The target is the FAD assembly factor SdhE from Candidatus Pelagibacteraceae.

Target sequence: MNKLDAIKRKIKYRSEYRGIKEMDLLLGSFVKKYINIFDYNELLSLYEILEKDDDVIFKWYTGKKENINIPKNKVSDTLKKFKLK

Starting nanobody, numbered sequentially rather than by an antibody scheme: QVQLVESGGGSVQAGGSLRLSCAASGSLSDLIAMGWFRQAPGKEREGVAALLSGLGFRYYANSVKGRFTVSLDNAKNTVYLQMNSLKPEDTALYYCAATDRLTRDKLNQLEYQYWGQGTQVTVSA

Predicted complex (target, then binder):
């Protein structure tokens, strides 16, 4: 299995099995849309975000609080603008 | 520090409608959810409805589904509870509450940090 396929498997798992349904929906939907669009380095950036706790991601996503632990890059900027339908 | 002020309570006949308002002020940036709770005489306070900030998810107690609607006016930092088809068992002191926690049960009062003083709703038969 090449490194691209390996990181995609990790990302799918981390986005689907978080334990809070709203975060499963948000992050799972985002991953479904972008997992085959992002290149390897972008997928590494995505995985780093997915490793954060749900409270951290949610408060950052909704703009409630700046969070130094969510790096500002193309991937996080894309997630920040992502809207659930 | 967050302050919550409820309004819109009153007396109404069964089948009637009321709209409660909850104006929020202070340091609102950390809030994840706002909700409505109620306490009838002799009963424990129970969750009625909640709204998840930023994503628009809404949660309702089974006893009020289809009759009550929670909504948010972001410009006014005000949460509303539209109560239709009111019943005598809806009689209670209604509280607005807010939390900075993302939990599985959005209607669990133990997860809410900030509370208003309540507004009385009385539904006569």
């Amino acid at each position: 299995m090449n490194k691209l396929d390996a990181i995609k498997r990790k990302i799918k798992y981390r986005s689907e099995y978080r334990g809070i349904k709203e975060m499963d929906l948000l992050l799972g939907s985002f991953v479904k849309k972008y997992i085959n669009i992002f290149d390897y380095n972008e997928l590494l950036s995505l995985y780093e975000i997915l490793e954060k706790d749900d409270d951290v991601i949610f408060k950052w996503y909704t703009g409630k609080k700046e969070n130094i632990n969510i790096p500002k890059n193309k991937v996080s900027d894309t997630l920040k603008k992502f809207k659930l339908k | 520090q967050v302050q919550l002020v409820e309004s819109g309570g009153g007396s109404v006949q069964a089948g009637g409608s009321l709209r409660l308002s909850c104006a929020a002020s202070g340091s609102l940036s950390d809030l994840i959810a706002m909700g409505w709770f109620r306490q009838a005489p002799g009963k424990e306070r129970e969750g009625v409805a909640a709204l998840l900030s930023g994503l628009g998810f809404r949660y309702y107690a089974n006893s009020v589904k289809g009759r009550f609607t929670v909504s948010l006016d972001n410009a006014k930092n005000t949460v509303y509870l539209q109560m239709n088809s009111l019943k005598p068992e809806d009689t209670a002191l209604y509280y607005c509450a807010a939390t900075d926690r993302l939990t599985r049960d959005k209607l669990n009062q133990l997860e809410y940090q900030y509370w208003g003083q309540g507004t009385q709703v009385t539904v006569s038969a």

All structures and shifts in binding described here come from computation, not experiment.

## Mutant 1

S29Q, D30Y and Y59Q, placed in the starting nanobody, are predicted to be unfavorable to binding. In the parent sequence, S29 in CDR1 hydrogen-bonds to the backbone of target K64, D30 brushes nearby target lysines, and Y59 in CDR2 hydrogen-bonds to target E22. The mutant cannot be placed reliably on the target, so its contacts are unknown, but it may lose both bonds.

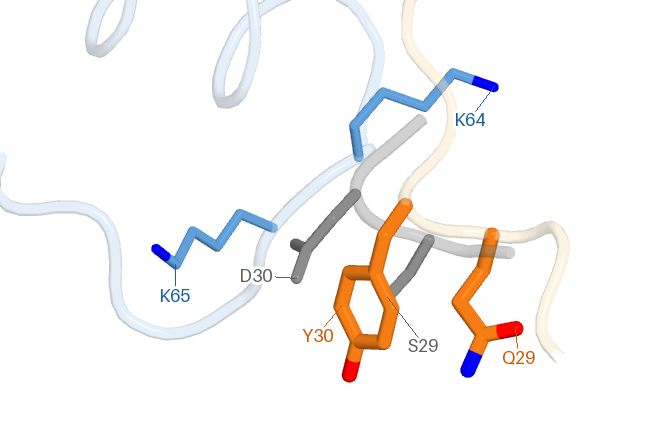
D30Y and S29Q near target K64 and K65, with old side chains gray, new ones orange and target residues blue. Only one of the repeated predictions is pictured each time, with dashes for its possible hydrogen bonds; a bond that most other predictions lack is treated as absent in the text.

## Mutant 2

Grafting I32V, S53D and D100L onto the parent sequence leaves its predicted grip about the same, and the changes are not kept. In CDR2, D53 turns a hydrogen bond with target K64 into a salt bridge, while the smaller V32 in CDR1 still rests against target F58 but loses K59. These effects may cancel. Position 100 in CDR3 bonds to target K59 through its backbone, which leucine does too.

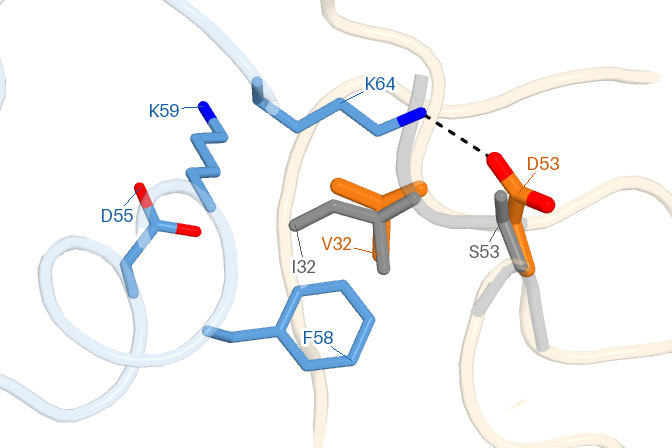
I32V and S53D with target D55, F58, K59 and K64.

## Mutant 3

The S29Q, I32V, S53D and Y59D mutant shows improved predicted binding and becomes the parent sequence. D53 forms a salt bridge with target K64, and D59 forms another with target K21, despite the like charge of neighboring E22. V32 stays against target F58. Q29 gives up its bond to target K64, but the backbone of binder L31 gains one.

Mutant 2 shares I32V and S53D without a gain, which makes the bridge from D59 a plausible contributor, although its effect is not isolated.

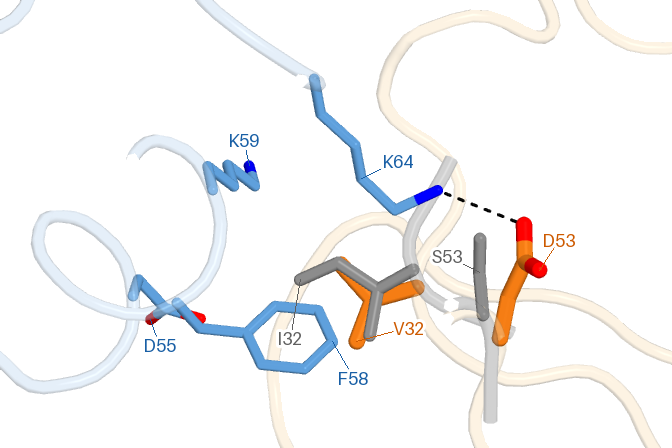
I32V and S53D beside target D55, F58, K59 and K64.

## Mutant 4

With V32L, L52P and R104Q, the nanobody is predicted to be a far worse binder than the parent sequence. Before the changes, V32 and the CDR2 residue L52 both lie against target F58, and R104 in CDR3 hydrogen-bonds to the backbone of target G19. No trustworthy complex emerges afterwards. Proline restricts the backbone and removes its amide hydrogen, so it may distort CDR2.

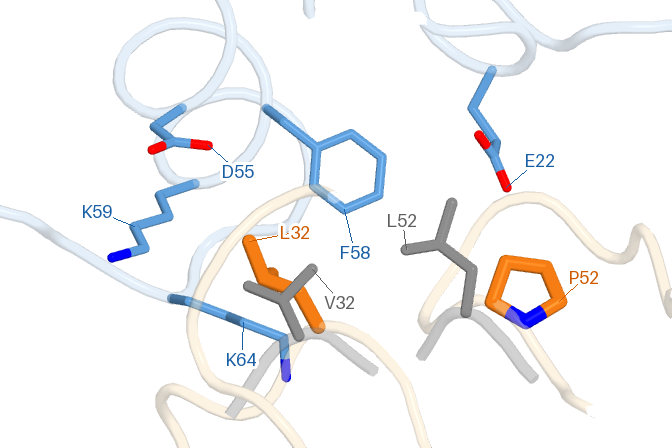
V32L and L52P with target E22, D55, F58, K59 and K64.

## Mutant 5

L52I, D59E and R104H give a binder expected to be looser than the parent sequence. I52 still meets target E22 and F58, and E59 keeps the salt bridge to target K21. The clearest difference is that H104 leans on target I20 and loses arginine's bond to the G19 backbone. That could explain the decline, though the two conservative changes might also fit less well while keeping their partners.

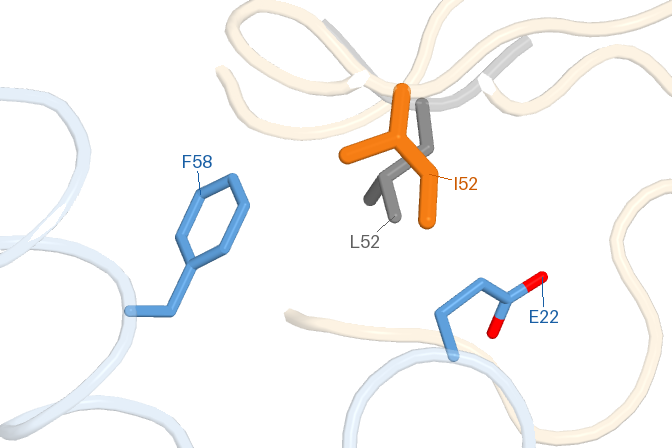
L52I with target E22 and F58.

## Mutant 6

L55I, F57R and L102V, applied together, yield a much looser binder in the prediction, with no dependable placement. All three alter hydrophobic contacts. In the parent's CDR2, L55 sits against target F58 and Y61, and F57 against target E22, L25 and L84. In CDR3, L102 nestles among target I20, M23, D54, D55 and F58. Isoleucine and valine branch closer to the backbone than leucine, and arginine adds charge, so any of them could spoil this packing.

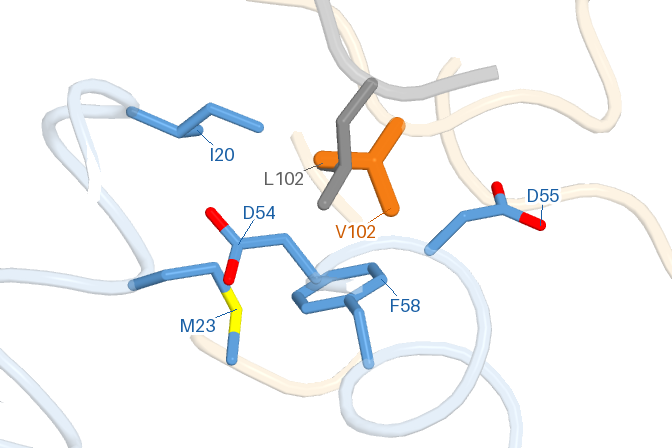
L102V with target I20, M23, D54, D55 and F58.

## Mutant 7

Q29Y, D59Q and R104S, placed in the parent sequence, appear unfavorable to predicted binding. Y29 gains packing against target K64 and K65, plus hydrogen bonds to the backbone of K65 and E66. However, Q59 loses the bridge to target K21, S104 loses the bond to target G19, and the backbone bonds from binder L31 and L102 disappear. The new contacts in one loop seem unable to repay losses across the interface.

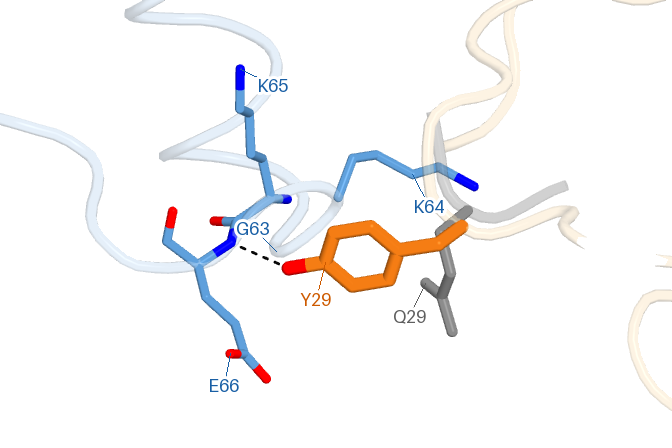
Q29Y with target G63, K64, K65 and E66.

## Mutant 8

Grafting L28V, M34Y and R101H onto the parent sequence improves its modelled grip, and all three are carried forward. The contacts do not explain why. Positions 28 and 34 in CDR1 make no lasting contact before or after, and position 101 in CDR3 only grazes target D55 either way. An indirect effect on loop shape is possible.

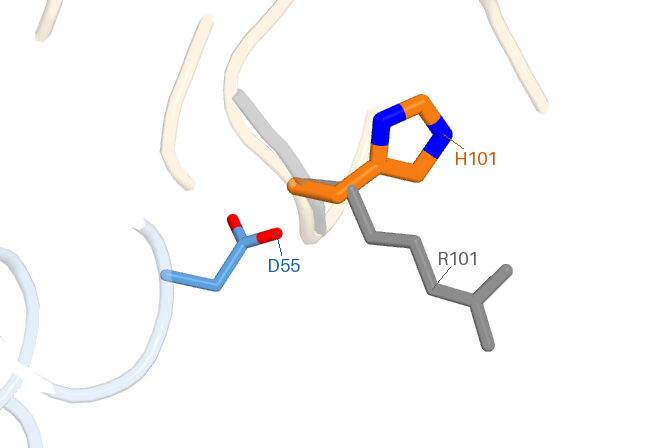
R101H with target D55.

## Mutant 9

The D30E, V32E, L55M and T103S mutant shows sharply reduced predicted binding, and its position on the target is uncertain. In the parent sequence, D30 forms a salt bridge with target K65, V32 and L55 both contact target F58, and T103 in CDR3 skims target I20 and E22. Putting a glutamate against that aromatic ring is a likely cost, since burying an unpaired charge is unfavorable. The more flexible methionine may contribute too.

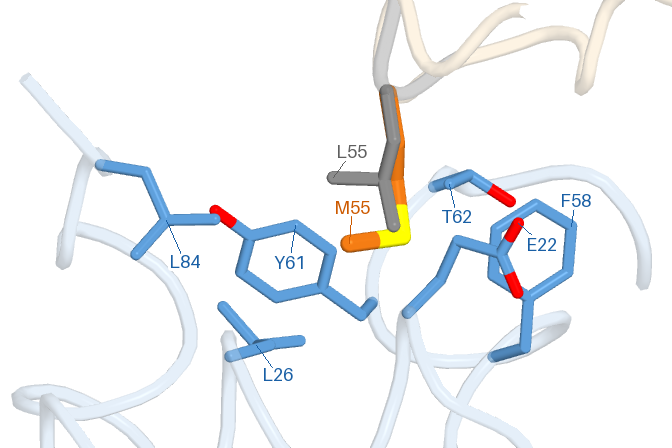
L55M with target E22, L26, F58, Y61, T62 and L84.

## Mutant 10

With L31K, L52F and G54K, the nanobody is computed to bind far worse than the parent sequence, and no reliable complex is found. Phenylalanine may be too bulky for the place L52 occupies against target E22 and F58. The added lysines might also be repelled by target K64, to which binder L31 is bonded, and K54 needs room where glycine only just reaches target T62.

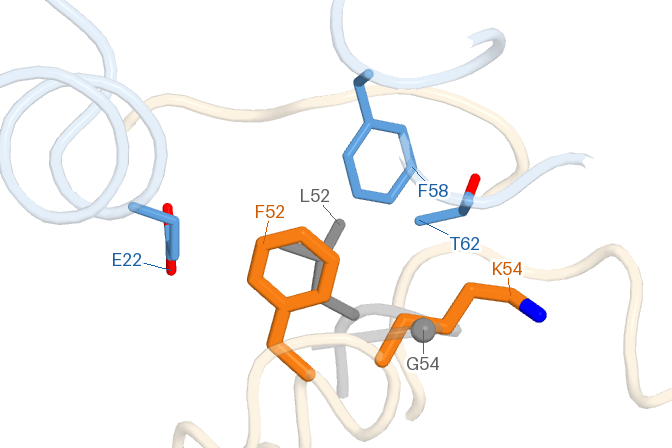
L52F and G54K with target E22, F58 and T62.

## Mutant 11

D53R, L55V and T103R give a binder expected to be much looser than the parent sequence. Without a credible new complex, the old contacts are the only guide. D53R replaces the acidic partner of target K64 with a like charge, L55V shortens a side chain reaching target F58 and Y61, and T103R adds bulk near target I20. The first two are the more obvious suspects.

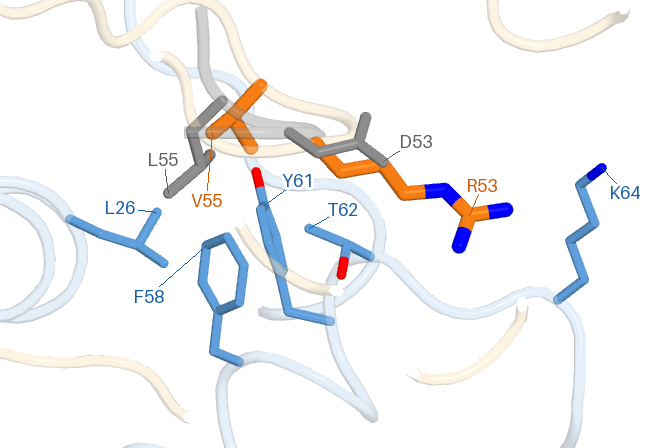
L55V and D53R with target L26, F58, Y61, T62 and K64.

## Mutant 12

Q29D, F57Y and L102H, applied to the parent sequence, yield far weaker predicted binding and no well-defined placement. Q29 has little contact to lose, whereas F57 lies against target L25 and L84, and L102 against target I20, M23 and F58. Tyrosine's hydroxyl and histidine's polar ring may both be poorly suited to such nonpolar neighbors.

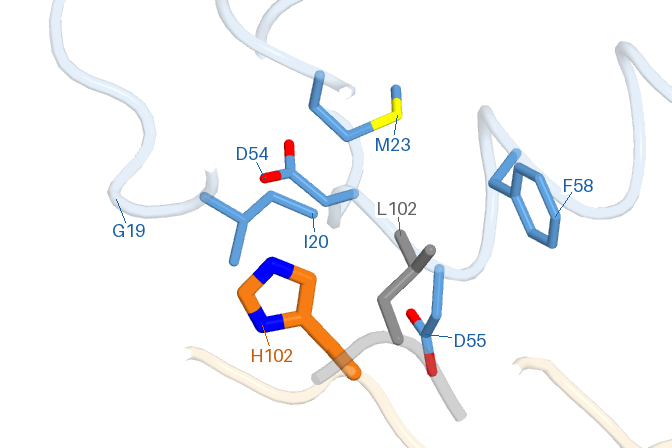
L102H with target G19, I20, M23, D54, D55 and F58.

## Mutant 13

A33V, T103L and E111K are predicted to be favorable to binding, and this mutant becomes the parent sequence. The contacts offer no clear reason. Positions 33 in CDR1 and 111 in CDR3 have no stable target partner in either form, L103 merely brushes target I20, and binder L102 even loses its packing against target D55.

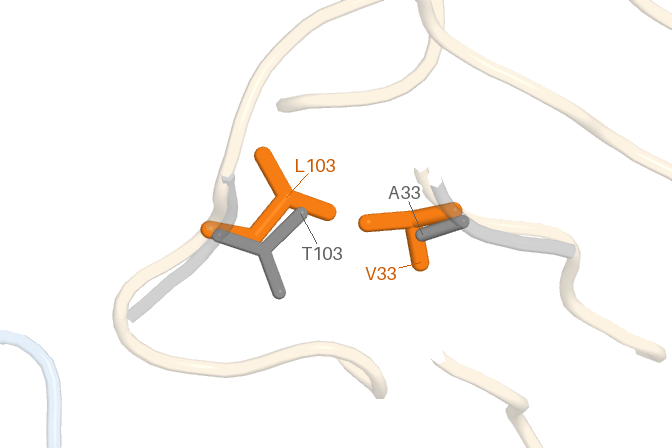
T103L and A33V, with no target residue near enough to draw.

## Mutant 14

Grafting D53P, L55F and L103I onto the parent sequence greatly loosens its predicted grip, leaving the bound arrangement in doubt. Proline cannot replace the salt bridge from D53 to target K64 and may bend CDR2. Phenylalanine may crowd target F58 and Y61, where L55 fits. Binder position 103 has only a glancing contact at stake.

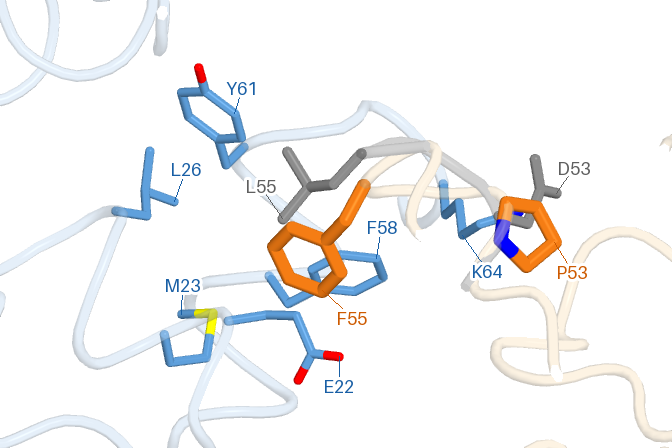
L55F and D53P, overlaid on the parent's pose, with target E22, M23, L26, F58, Y61 and K64.

## Mutant 15

The Q29E, L31W and L52A mutant shows greatly reduced binding in the model. E29 remains marginal, and W31 preserves the backbone bond to target K64. A52, however, retains target E22 but no longer reaches F58. Other contacts shift too: binder F57 trades target L84 for K21, and R104 loses its bond to target G19. Removing most of the leucine side chain may unsettle the wider interface.

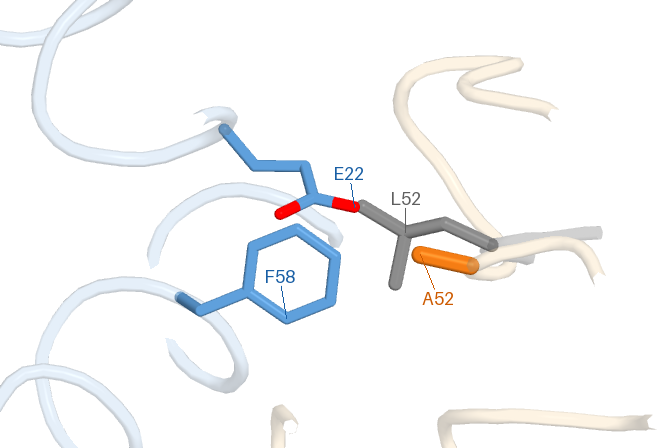
L52A with target E22 and F58.

## Mutant 16

With L31H, L52W and D59S, the nanobody is predicted to be a far poorer binder than the parent sequence and cannot be positioned with confidence. Tryptophan probably overfills the space beside target E22 and F58, and serine cannot form a salt bridge with target K21. L31 bonds to target K64 through its backbone, so its replacement is harder to judge.

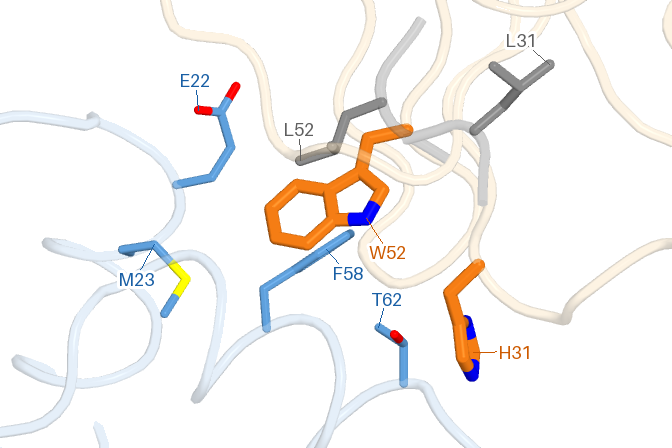
L52W and L31H with target E22, M23, F58 and T62.

## Mutant 17

L52A, D100Y and R104K give a binder expected to be far looser than the parent sequence. A52 again loses target F58, and K104 touches target G19 without arginine's hydrogen bond. Y100 keeps the backbone bond to target K59, and binder H101 gains a bond to target D55. The two losses echo mutant 15, suggesting that one or both matter.

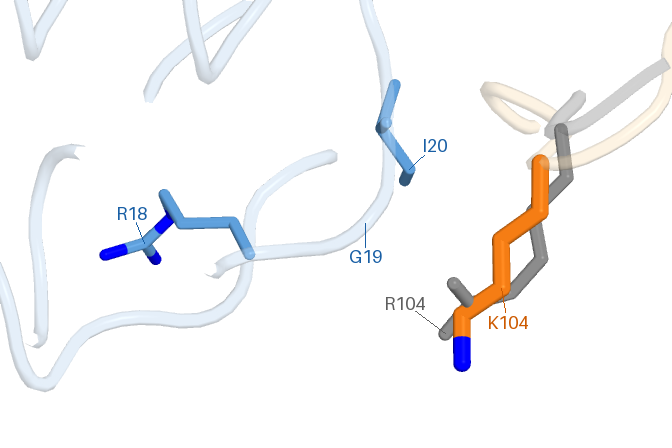
R104K with target R18, G19 and I20.

## What the predictions favor

The best design is mutant 13, which carries L28V, S29Q, I32V, A33V, M34Y, S53D, Y59D, R101H, T103L and E111K. It is predicted to bind far better than the starting nanobody, with moderate confidence in its modelled interface.

Final sequence: QVQLVESGGGSVQAGGSLRLSCAASGSVQDLVVYGWFRQAPGKEREGVAALLDGLGFRDYANSVKGRFTVSLDNAKNTVYLQMNSLKPEDTALYYCAATDHLLRDKLNQLKYQYWGQGTQVTVSA

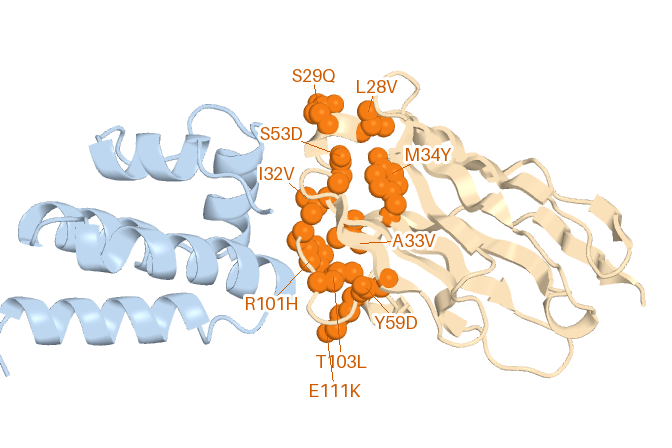
The final complex, with the target pale blue, the binder pale orange and side chains that differ from the start as orange spheres.

The predictions favor a closely fitted hydrophobic center. Binder V32, L52, L55 and L102 surround target F58, while binder F57 covers target L25 and L84. Position 32 appears to accept valine or isoleucine, but every mutant replacing one of those three leucines or F57 fares worse.

Around this center, they favor complementary charges: binder D53 for target K64, D59 for target K21, and K106 for target E22. Arginine at binder position 104 supplies a hydrogen bond to the backbone of target G19, and the backbones of binder residues 31, 100 and 102 bond to target K64, K59 and D55, respectively.

Because changes always come in groups, these preferences are inferences. They argue against charged or polar groups in the hydrophobic center, resizing or rebranching its leucines, proline in CDR2, and removing the salt bridges. Further gains in predicted binding may lie at loop positions with little direct target contact, provided the center stays intact.